Client: A phenylalanine on one of the target's helices has nanobody side chains gathered all around it. The target is a bacterial methylase involved in ubiquinone/menaquinone biosynthesis.

Its sequence is: MSKMKFPLPWQYDEFQQVGKDYGIPTEVEVYDSSHADFRDIEKESNAVLDLLNLKTNDVVIDFGAGTGTFAIQAAIRGLKVYAVDVSPTMLEYAKTKAAQAGVSNITFCHGGFLSYEHPDESVDAITTTFAFHHLPDFWKGIALGRMNRMLKPGGQFYIHDVIIQGRHAVDNIAAFIEKQAAAGGDFLREDAEGHFRDEFSTYDWIFEGLLSRNGFTITSQQIEDGVMGTYLCSKGTPKNKISKTFVRSDGSTE

The starting nanobody is: EVQLVESGGGVVQPGGSLRLSCAASGFIVSIAILYWYRQAAGIERELIASIANNGKTKYVDSVKGRFTISRDNSENTMYLQMNSLRAEDTGLYYCAARIGTVLGRLEFYWGQGTLVTVSS

Modelled complex:
């Protein structure tokens, strides 16, 4: 029996959002844009890397690499980085930024959660920030299965994205939108409203079910303001990894 | 709904001064990185000055000491004070804004440009 060939004729088109990148001019100075970000993305990226506690030459994939800040910070630490994005424009921007930062241990890949191919059990960590909400829930499940297969046993998955806490969801969303409007006027209000209207953010309990059914164990989790989720997960369980080590090497217990 | 409108361009003699304005609407200038670009005939548009959301400024060498970028949050307006103007400063001057959201969206907006002519 032959296997189903991917991409399927009915597969979700993860490339449809590329048009939103058209407003990023190629002439913008790369060093100014890293300082110019609304958030301190460099500081955030280093906090994620500290949390992951990876070693030199460990392999990391960043899905939705965007302007490349995380990938560049990971590369500075001596990691082998695969920066994956559906937008060719974002990848060219990130390449220029990496060259200016003097790093060369980043592979820039045109693809997404459903199209990027990587060898099974070869990756120490996978990260994604503000990209996963572009997928409907069924395709989130497919993506998680694909990422789980790419990870080594005990490999880590980090995600920061809009995750809606089930309790008080409507009130929490309304409060978040008003907070954005107070900070940035109509631009930030409309951005937040558009997200909840048109993107595929989902409940914490749905997302957590997708994680567990795709072989992830949640090792830490928080949802700020009921809408901003941060999850750290491992492939399999630490007990599976520990029990194999104990049987083979020294039998000691930790 | 985001708009940037430049004004203050015109004809000036060498050694003169001009003040360009960039009125912003649809966002609060304090959440953005703001830029001035210029484009001389036959040349690609070049960044000349920037002001970060924390107020830190940067300039290219050719304008440093002569041009000053500033921001007035109460008027939601950015300015470029241009002193000691030279013939080589002639061109179309654009303001621009980079706006990021906590939801990870990045946007970049251009004004329409205002013409500065330095000639005797």
């Amino acid at each position: 029996m032959s296997k189903m060939k991917f991409p399927l004729p009915w597969q979700y088109d993860e490339f449809q959002q590329v048009g939103k990148d058209y407003g990023i001019p190629t002439e913008v100075e790369v060093y100014d844009s890293s300082h110019a970000d609304f958030r301190d993305i460099e500081k955030e990226s280093n906090a994620v890397l500290d949390l992951l506690n990876l070693k030199t030459n460990d392999v990391v994939i960043d899905f939705g690499a965007g302007t490349g800040t995380f990938a560049i910070q990971a590369a500075i630490r001596g990691l082998k980085v695969y920066a994956v994005d559906v937008s060719p424009t974002m990848l060219e921007y990130a390449k220029t930024k990496a060259a200016q930062a003097g790093v060369s241990n980043i592979t820039f890949c045109h693809g997404g959660f459903l199209s990027y191919e990587h060898p099974d059990e070869s990756v120490d960590a996978i990260t994604t920030t503000f990209a996963f909400h572009h997928l409907p829930d069924f395709w989130k499940g497919i993506a998680l299965g694909r990422m789980n297969r790419m990870l080594k046993p005990g490999g880590q998955f980090y995600i920061h994205d809009v995750i809606i806490q089930g309790r008080h969801a409507v009130d929490n969303i309304a409060a978040f939108i008003e907070k954005q409007a107070a900070a940035g006027g109509d631009f930030l209000r409309e951005d937040a409203e558009g997200h909840f209207r048109d993107e595929f953010s989902t409940y914490d309990w749905i997302f957590e079910g997708l994680l567990s059914r795709n072989g992830f164990t949640i090792t830490s989790q928080q949802i700020e303001d009921g809408v901003m989720g941060t999850y750290l997960c491992s492939k399999g369980t630490p007990k599976n990894k520990i029990s194999k080590t104990f049987v083979r090497s020294d039998g000691s217990t930790e | 709904e985001v708009q940037l409108v430049e004004s203050g361009g015109g004809v000036v003699q060498p050694g003169g001064s001009l003040r360009l304005s960039c009125a912003a609407s649809g966002f609060i200038v304090s959440i953005a990185i703001l830029y001035w670009y210029r484009q001389a005939a036959g040349i690609e548009r070049e960044l000349i000055a920037s002001i970060a959301n924390n107020g830190k400024t940067k300039y290219v060498d050719s304008v440093k000491g002569r041009f000053t970028i500033s921001r007035d949050n109460s008027e939601n307006t950015m300015y470029l004070q241009m002193n000691s103007l030279r013939a080589e400063d002639t061109g179309l001057y654009y303001c621009a804004a980079r706006i990021g959201t906590v939801l990870g969206r990045l946007e970049f907006y251009w004004g329409q440009g205002t013409l500065v002519t330095v000639s005797s």

Consultant: That is target F187, contacted by binder V2 in the framework, G26 and F27 in CDR1, and I99, T101, E107 and Y109 in CDR3. Every structure and binding effect here comes from computational prediction, with nothing measured.

Client: What does K56->R do in the binder's CDR2?

Consultant: Predicted binding is essentially unchanged. Neither lysine nor arginine holds a steady contact with the target, and the starting design remains the running best.

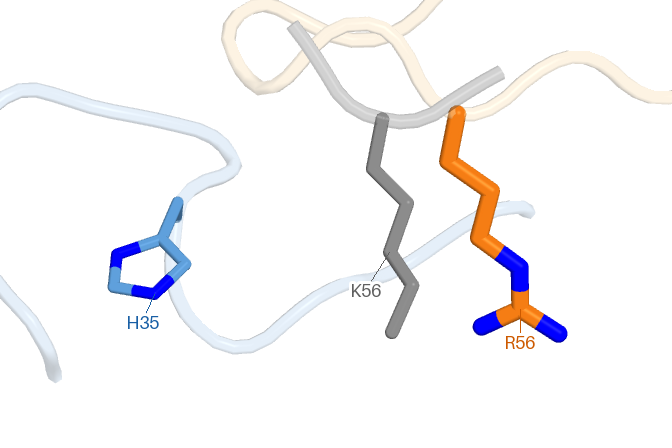
K56->R is shown with target H35, with the old side chain gray, the new one orange and the target blue. Throughout, dashed lines are the polar contacts of just the one model drawn; only those that persist from model to model count as bonds in the text.

Client: And R105->L in CDR3?

Consultant: It is predicted to weaken binding, so R105 stays. Arginine forms a salt bridge with target D191, which leucine cannot do. That probably explains the loss, though the variant cannot be placed reliably on the target.

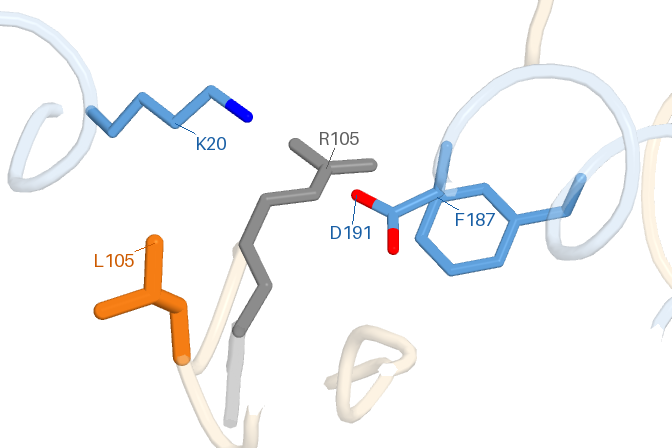
R105->L is shown with target K20, F187 and D191.

Client: How does I33->T in CDR1 fare?

Consultant: It comes out ahead in the prediction and becomes the running best. Isoleucine has no steady contact, whereas threonine hydrogen-bonds to the backbone of target A36, so a small polar group seems to suit this spot. Binder Y35 also gains packing against target V28, and binder Y37 packs and hydrogen-bonds with target E27.

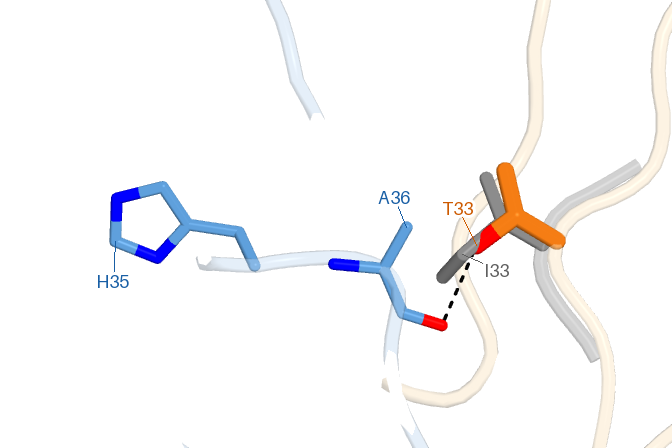
I33->T is shown with target H35 and A36.

Client: What about L103->I in CDR3?

Consultant: Predicted binding is reduced, and leucine stays. It rests against target F176, A192 and H195, while isoleucine meets V162 and H195. Binder I31 also loses target F38. The two side chains are equal in size, so branching nearer the backbone may fit less well.

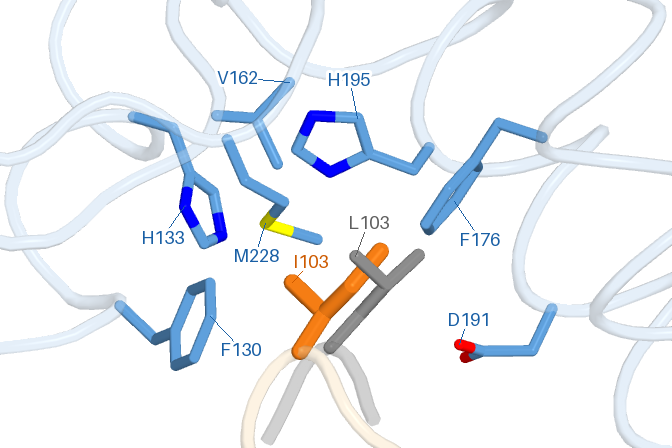
L103->I is shown with target residues including V162, F176 and H195.

Client: What happens with the CDR3 charge reversal R98->E?

Consultant: The prediction is about level, so the edit is not kept. Arginine's salt bridges to target E29 and D37 and packing against V28 give way to a hydrogen bond with target S33. Binder Y35 and Y37 also lose their new contacts. The contacts do not explain why this costs so little.

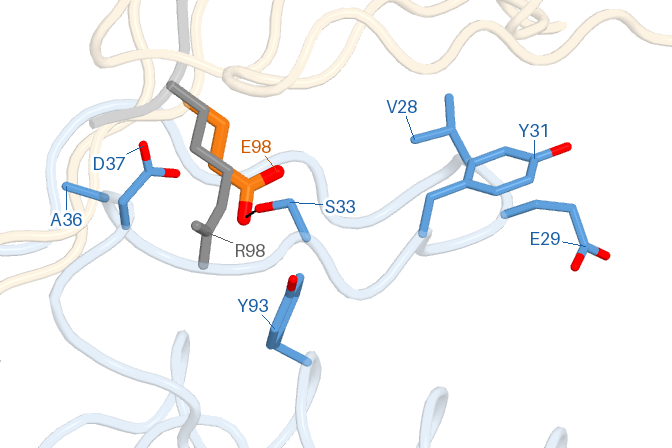
R98->E is shown with target residues including V28, E29, S33 and D37.

Client: And Y35->F/E107->S, in CDR1 and CDR3?

Consultant: The pair is predicted to strengthen binding and joins the running best. Without its hydroxyl, the ring at binder position 35 trades target V28 for H35, while the short serine only grazes target F187. Binder V102 gains target F176, though binder I31, Y37 and R98 lose some packing. Neither edit can be credited alone.

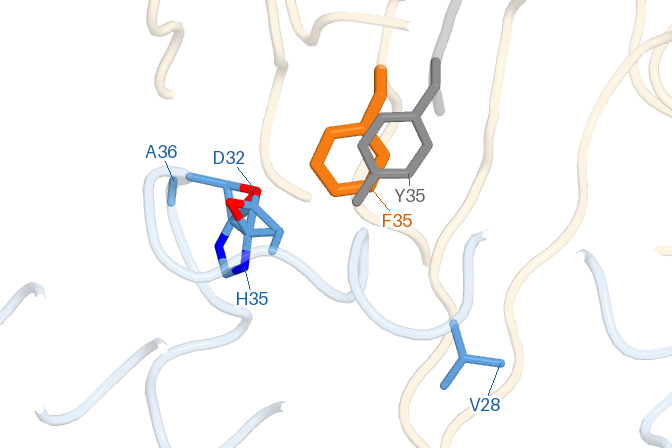
Y35->F is shown with target V28, D32, H35 and A36.

Client: How about F27->M/K58->V, in CDR1 and CDR2?

Consultant: This variant is expected to be a much weaker binder and is dropped. In the running best, binder F27 lies against target F187, and binder K58 just brushes target H35. The variant has no dependable modelled position, and this trial cannot divide the blame.

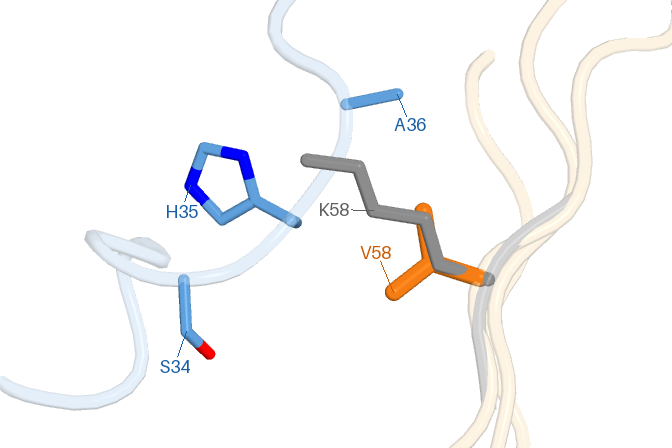
K58->V is shown with target S34, H35 and A36, with the variant laid onto the earlier design's pose.

Client: What does G100->D do in CDR3?

Consultant: Predicted binding is improved, making this the running best. Glycine scarcely reaches target F38, and aspartate sits close to target D37. Like charges normally repel, so the contacts do not account for the gain.

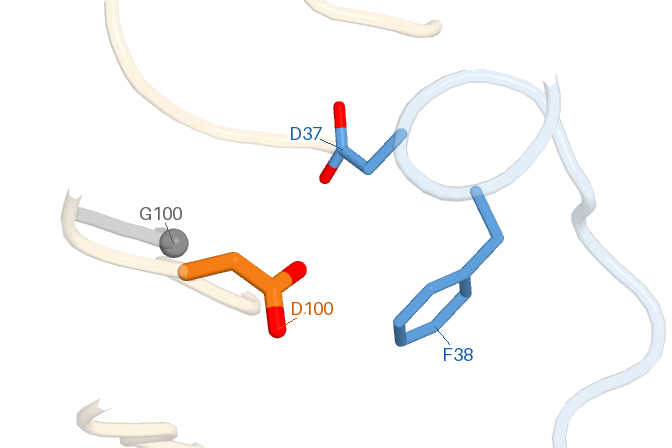
G100->D is shown with target D37 and F38.

Client: And G104->Y in the same loop?

Consultant: It comes out far behind in the prediction, so glycine stays. Glycine only skims target F130. Tyrosine presses against target T129 and F130, but the binder shifts, its L103 trading target A192 for F130 and its W110 bonding to the target's G23 backbone. The original arrangement probably has no room for the ring.

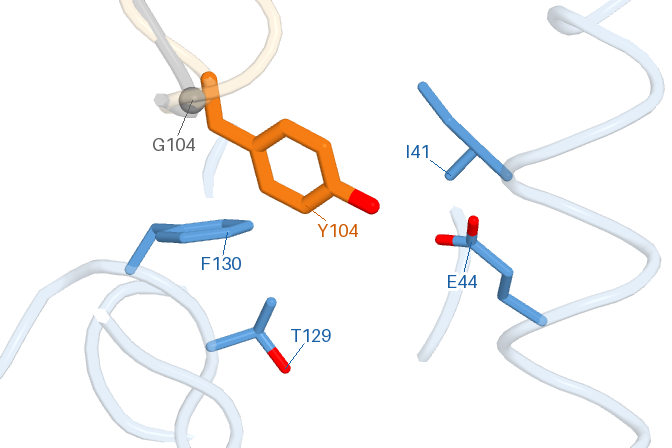
G104->Y is shown with target I41, E44, T129 and F130.

Client: What about F27->M by itself?

Consultant: Predicted binding is reduced, and F27 is retained. Methionine still touches target F187, and binder F108 and W110 gain contacts with target G23, but ring against ring seems the better match. The larger loss with F27->M/K58->V suggests that K58->V contributes there, although the running best has since changed.

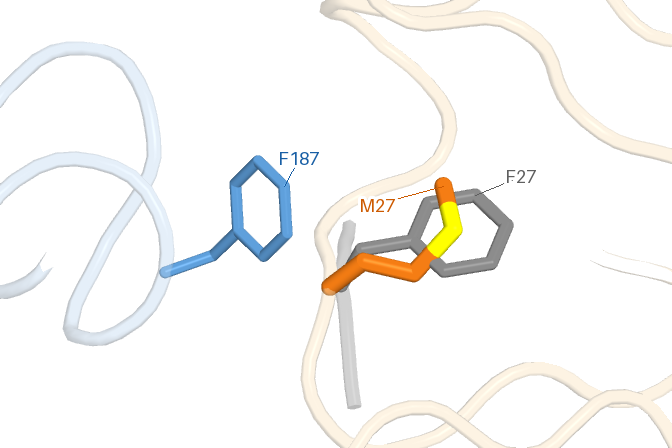
F27->M is shown with target F187.

Client: How does N53->R in CDR2 compare?

Consultant: It makes no clear difference to predicted binding and is not carried forward. Asparagine hardly meets target D37, while arginine hydrogen-bonds to that residue's backbone and lies against both it and target F38. Added contact need not bring a benefit.

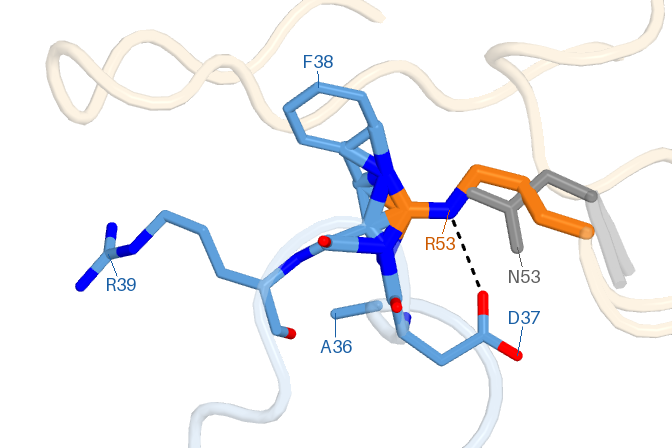
N53->R is shown with target A36, D37, F38 and R39.

Client: And S50->Y/L103->I, in CDR2 and CDR3?

Consultant: Together they are predicted to weaken binding, so neither is kept. Serine has no steady contact, whereas tyrosine packs against target S33 and hydrogen-bonds to its backbone. Isoleucine this time retains leucine's partners, target F176, A192 and H195, so lost contacts are no explanation. Its earlier result makes L103->I the likely cause, but the effect of S50->Y alone is unknown.

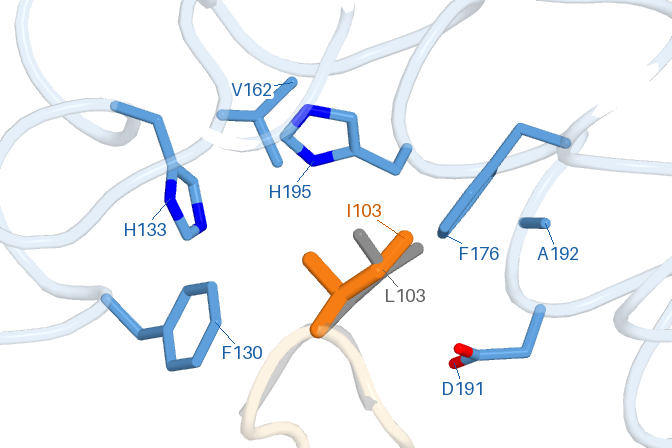
L103->I is shown with target residues including F176, A192 and H195.

Client: What comes of F108->L in CDR3?

Consultant: The variant falls behind in the prediction, leaving F108 in place. Phenylalanine makes only glancing contact with target Y22, while leucine sits against target G23, I24 and P25. Why the ring is preferred is not evident from these contacts.

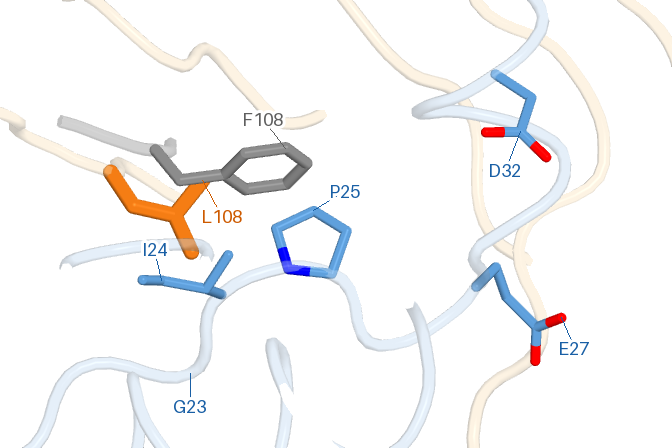
F108->L is shown with target residues including G23, I24 and P25.

Client: What about L103->Y?

Consultant: Predicted binding is sharply reduced, so leucine stays. Tyrosine keeps target F176, A192 and H195 and adds F130, V162 and D191. However, binder T101 loses its packing with target L188 and its hydrogen bond to D191, binder V102 loses target F176, and binder R105 ends up near the like charge of target K20. The bulky ring appears to unseat its neighbors.

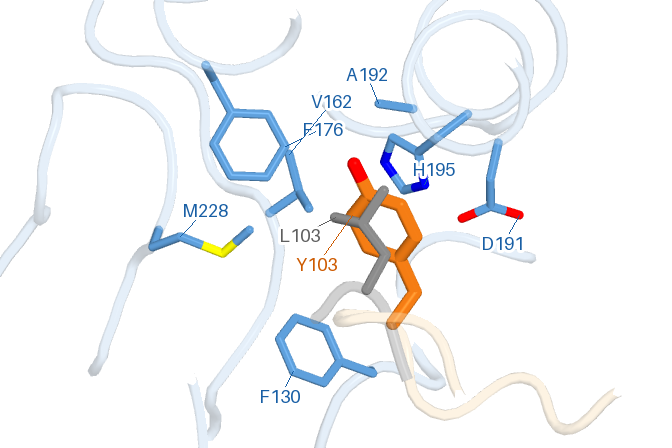
L103->Y is shown with target residues including F130, F176, D191 and H195.

Client: And A52->L in CDR2?

Consultant: Predicted binding stays about the same, and the running best stands. Alanine has no steady contact, and leucine reaches target A36, perhaps too small a surface to matter.

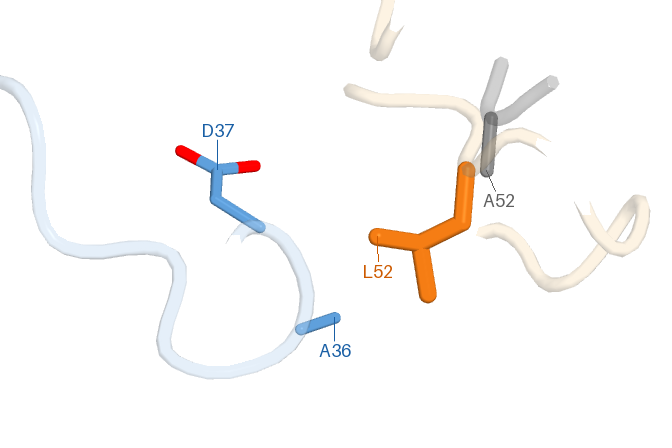
A52->L is shown with target A36 and D37.

Client: How does L106->W in CDR3 fare?

Consultant: It is expected to give a weaker binder and is set aside. Leucine rests on target M90, and tryptophan adds target Y22 and Y31, with further contacts gained by binder I31, K58 and R98. The large ring may be awkward to accommodate, but the contacts show no clear cause.

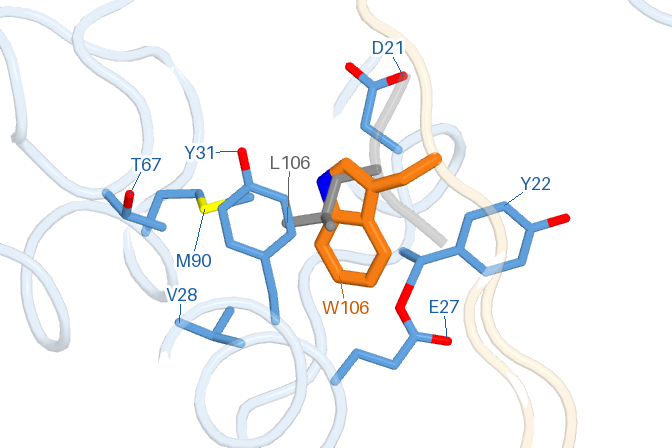
L106->W is shown with target residues including Y22, Y31 and M90.

Client: Which design is best overall?

Consultant: The one carrying I33->T/Y35->F/G100->D/E107->S. It comes out far ahead of the start in the prediction, with moderate confidence in its modelled interface.

Its sequence is: EVQLVESGGGVVQPGGSLRLSCAASGFIVSIATLFWYRQAAGIERELIASIANNGKTKYVDSVKGRFTISRDNSENTMYLQMNSLRAEDTGLYYCAARIDTVLGRLSFYWGQGTLVTVSS

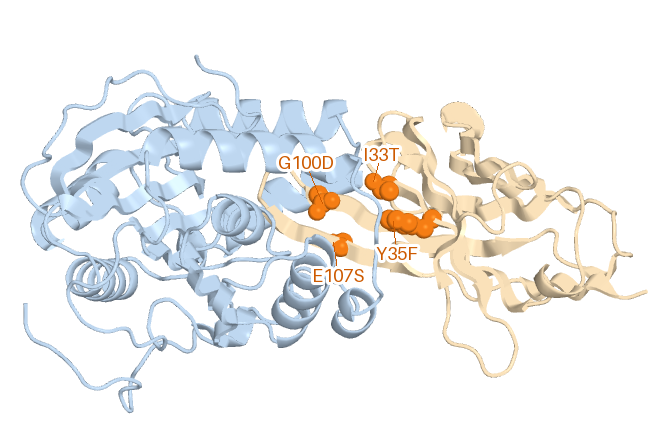
The final complex is shown with the target pale blue, the binder pale orange and the side chains that differ from the start as orange spheres.

Client: So what does this target want from a binder?

Consultant: The predictions favor a hydrophobic collar around target F187, built from binder V2, F27, I31, I99 and Y109, with phenylalanine preferred over methionine at 27. Nearby, binder V102 and L103 cover target F176, and the leucine also reaches A192 and H195. Target D191 takes a hydrogen bond from binder T101 and a salt bridge from binder R105, which also pairs with target D21.

Elsewhere on the binder, they favor a small polar threonine at 33, which in the final model hydrogen-bonds to target D37, along with F35 and S107 as a pair and, for unclear reasons, D100 and F108. They argue against removing the charge at 105, putting isoleucine at 103, or placing large rings at 103, 104 or 106, where leucine, glycine and leucine do better despite touching less of the target.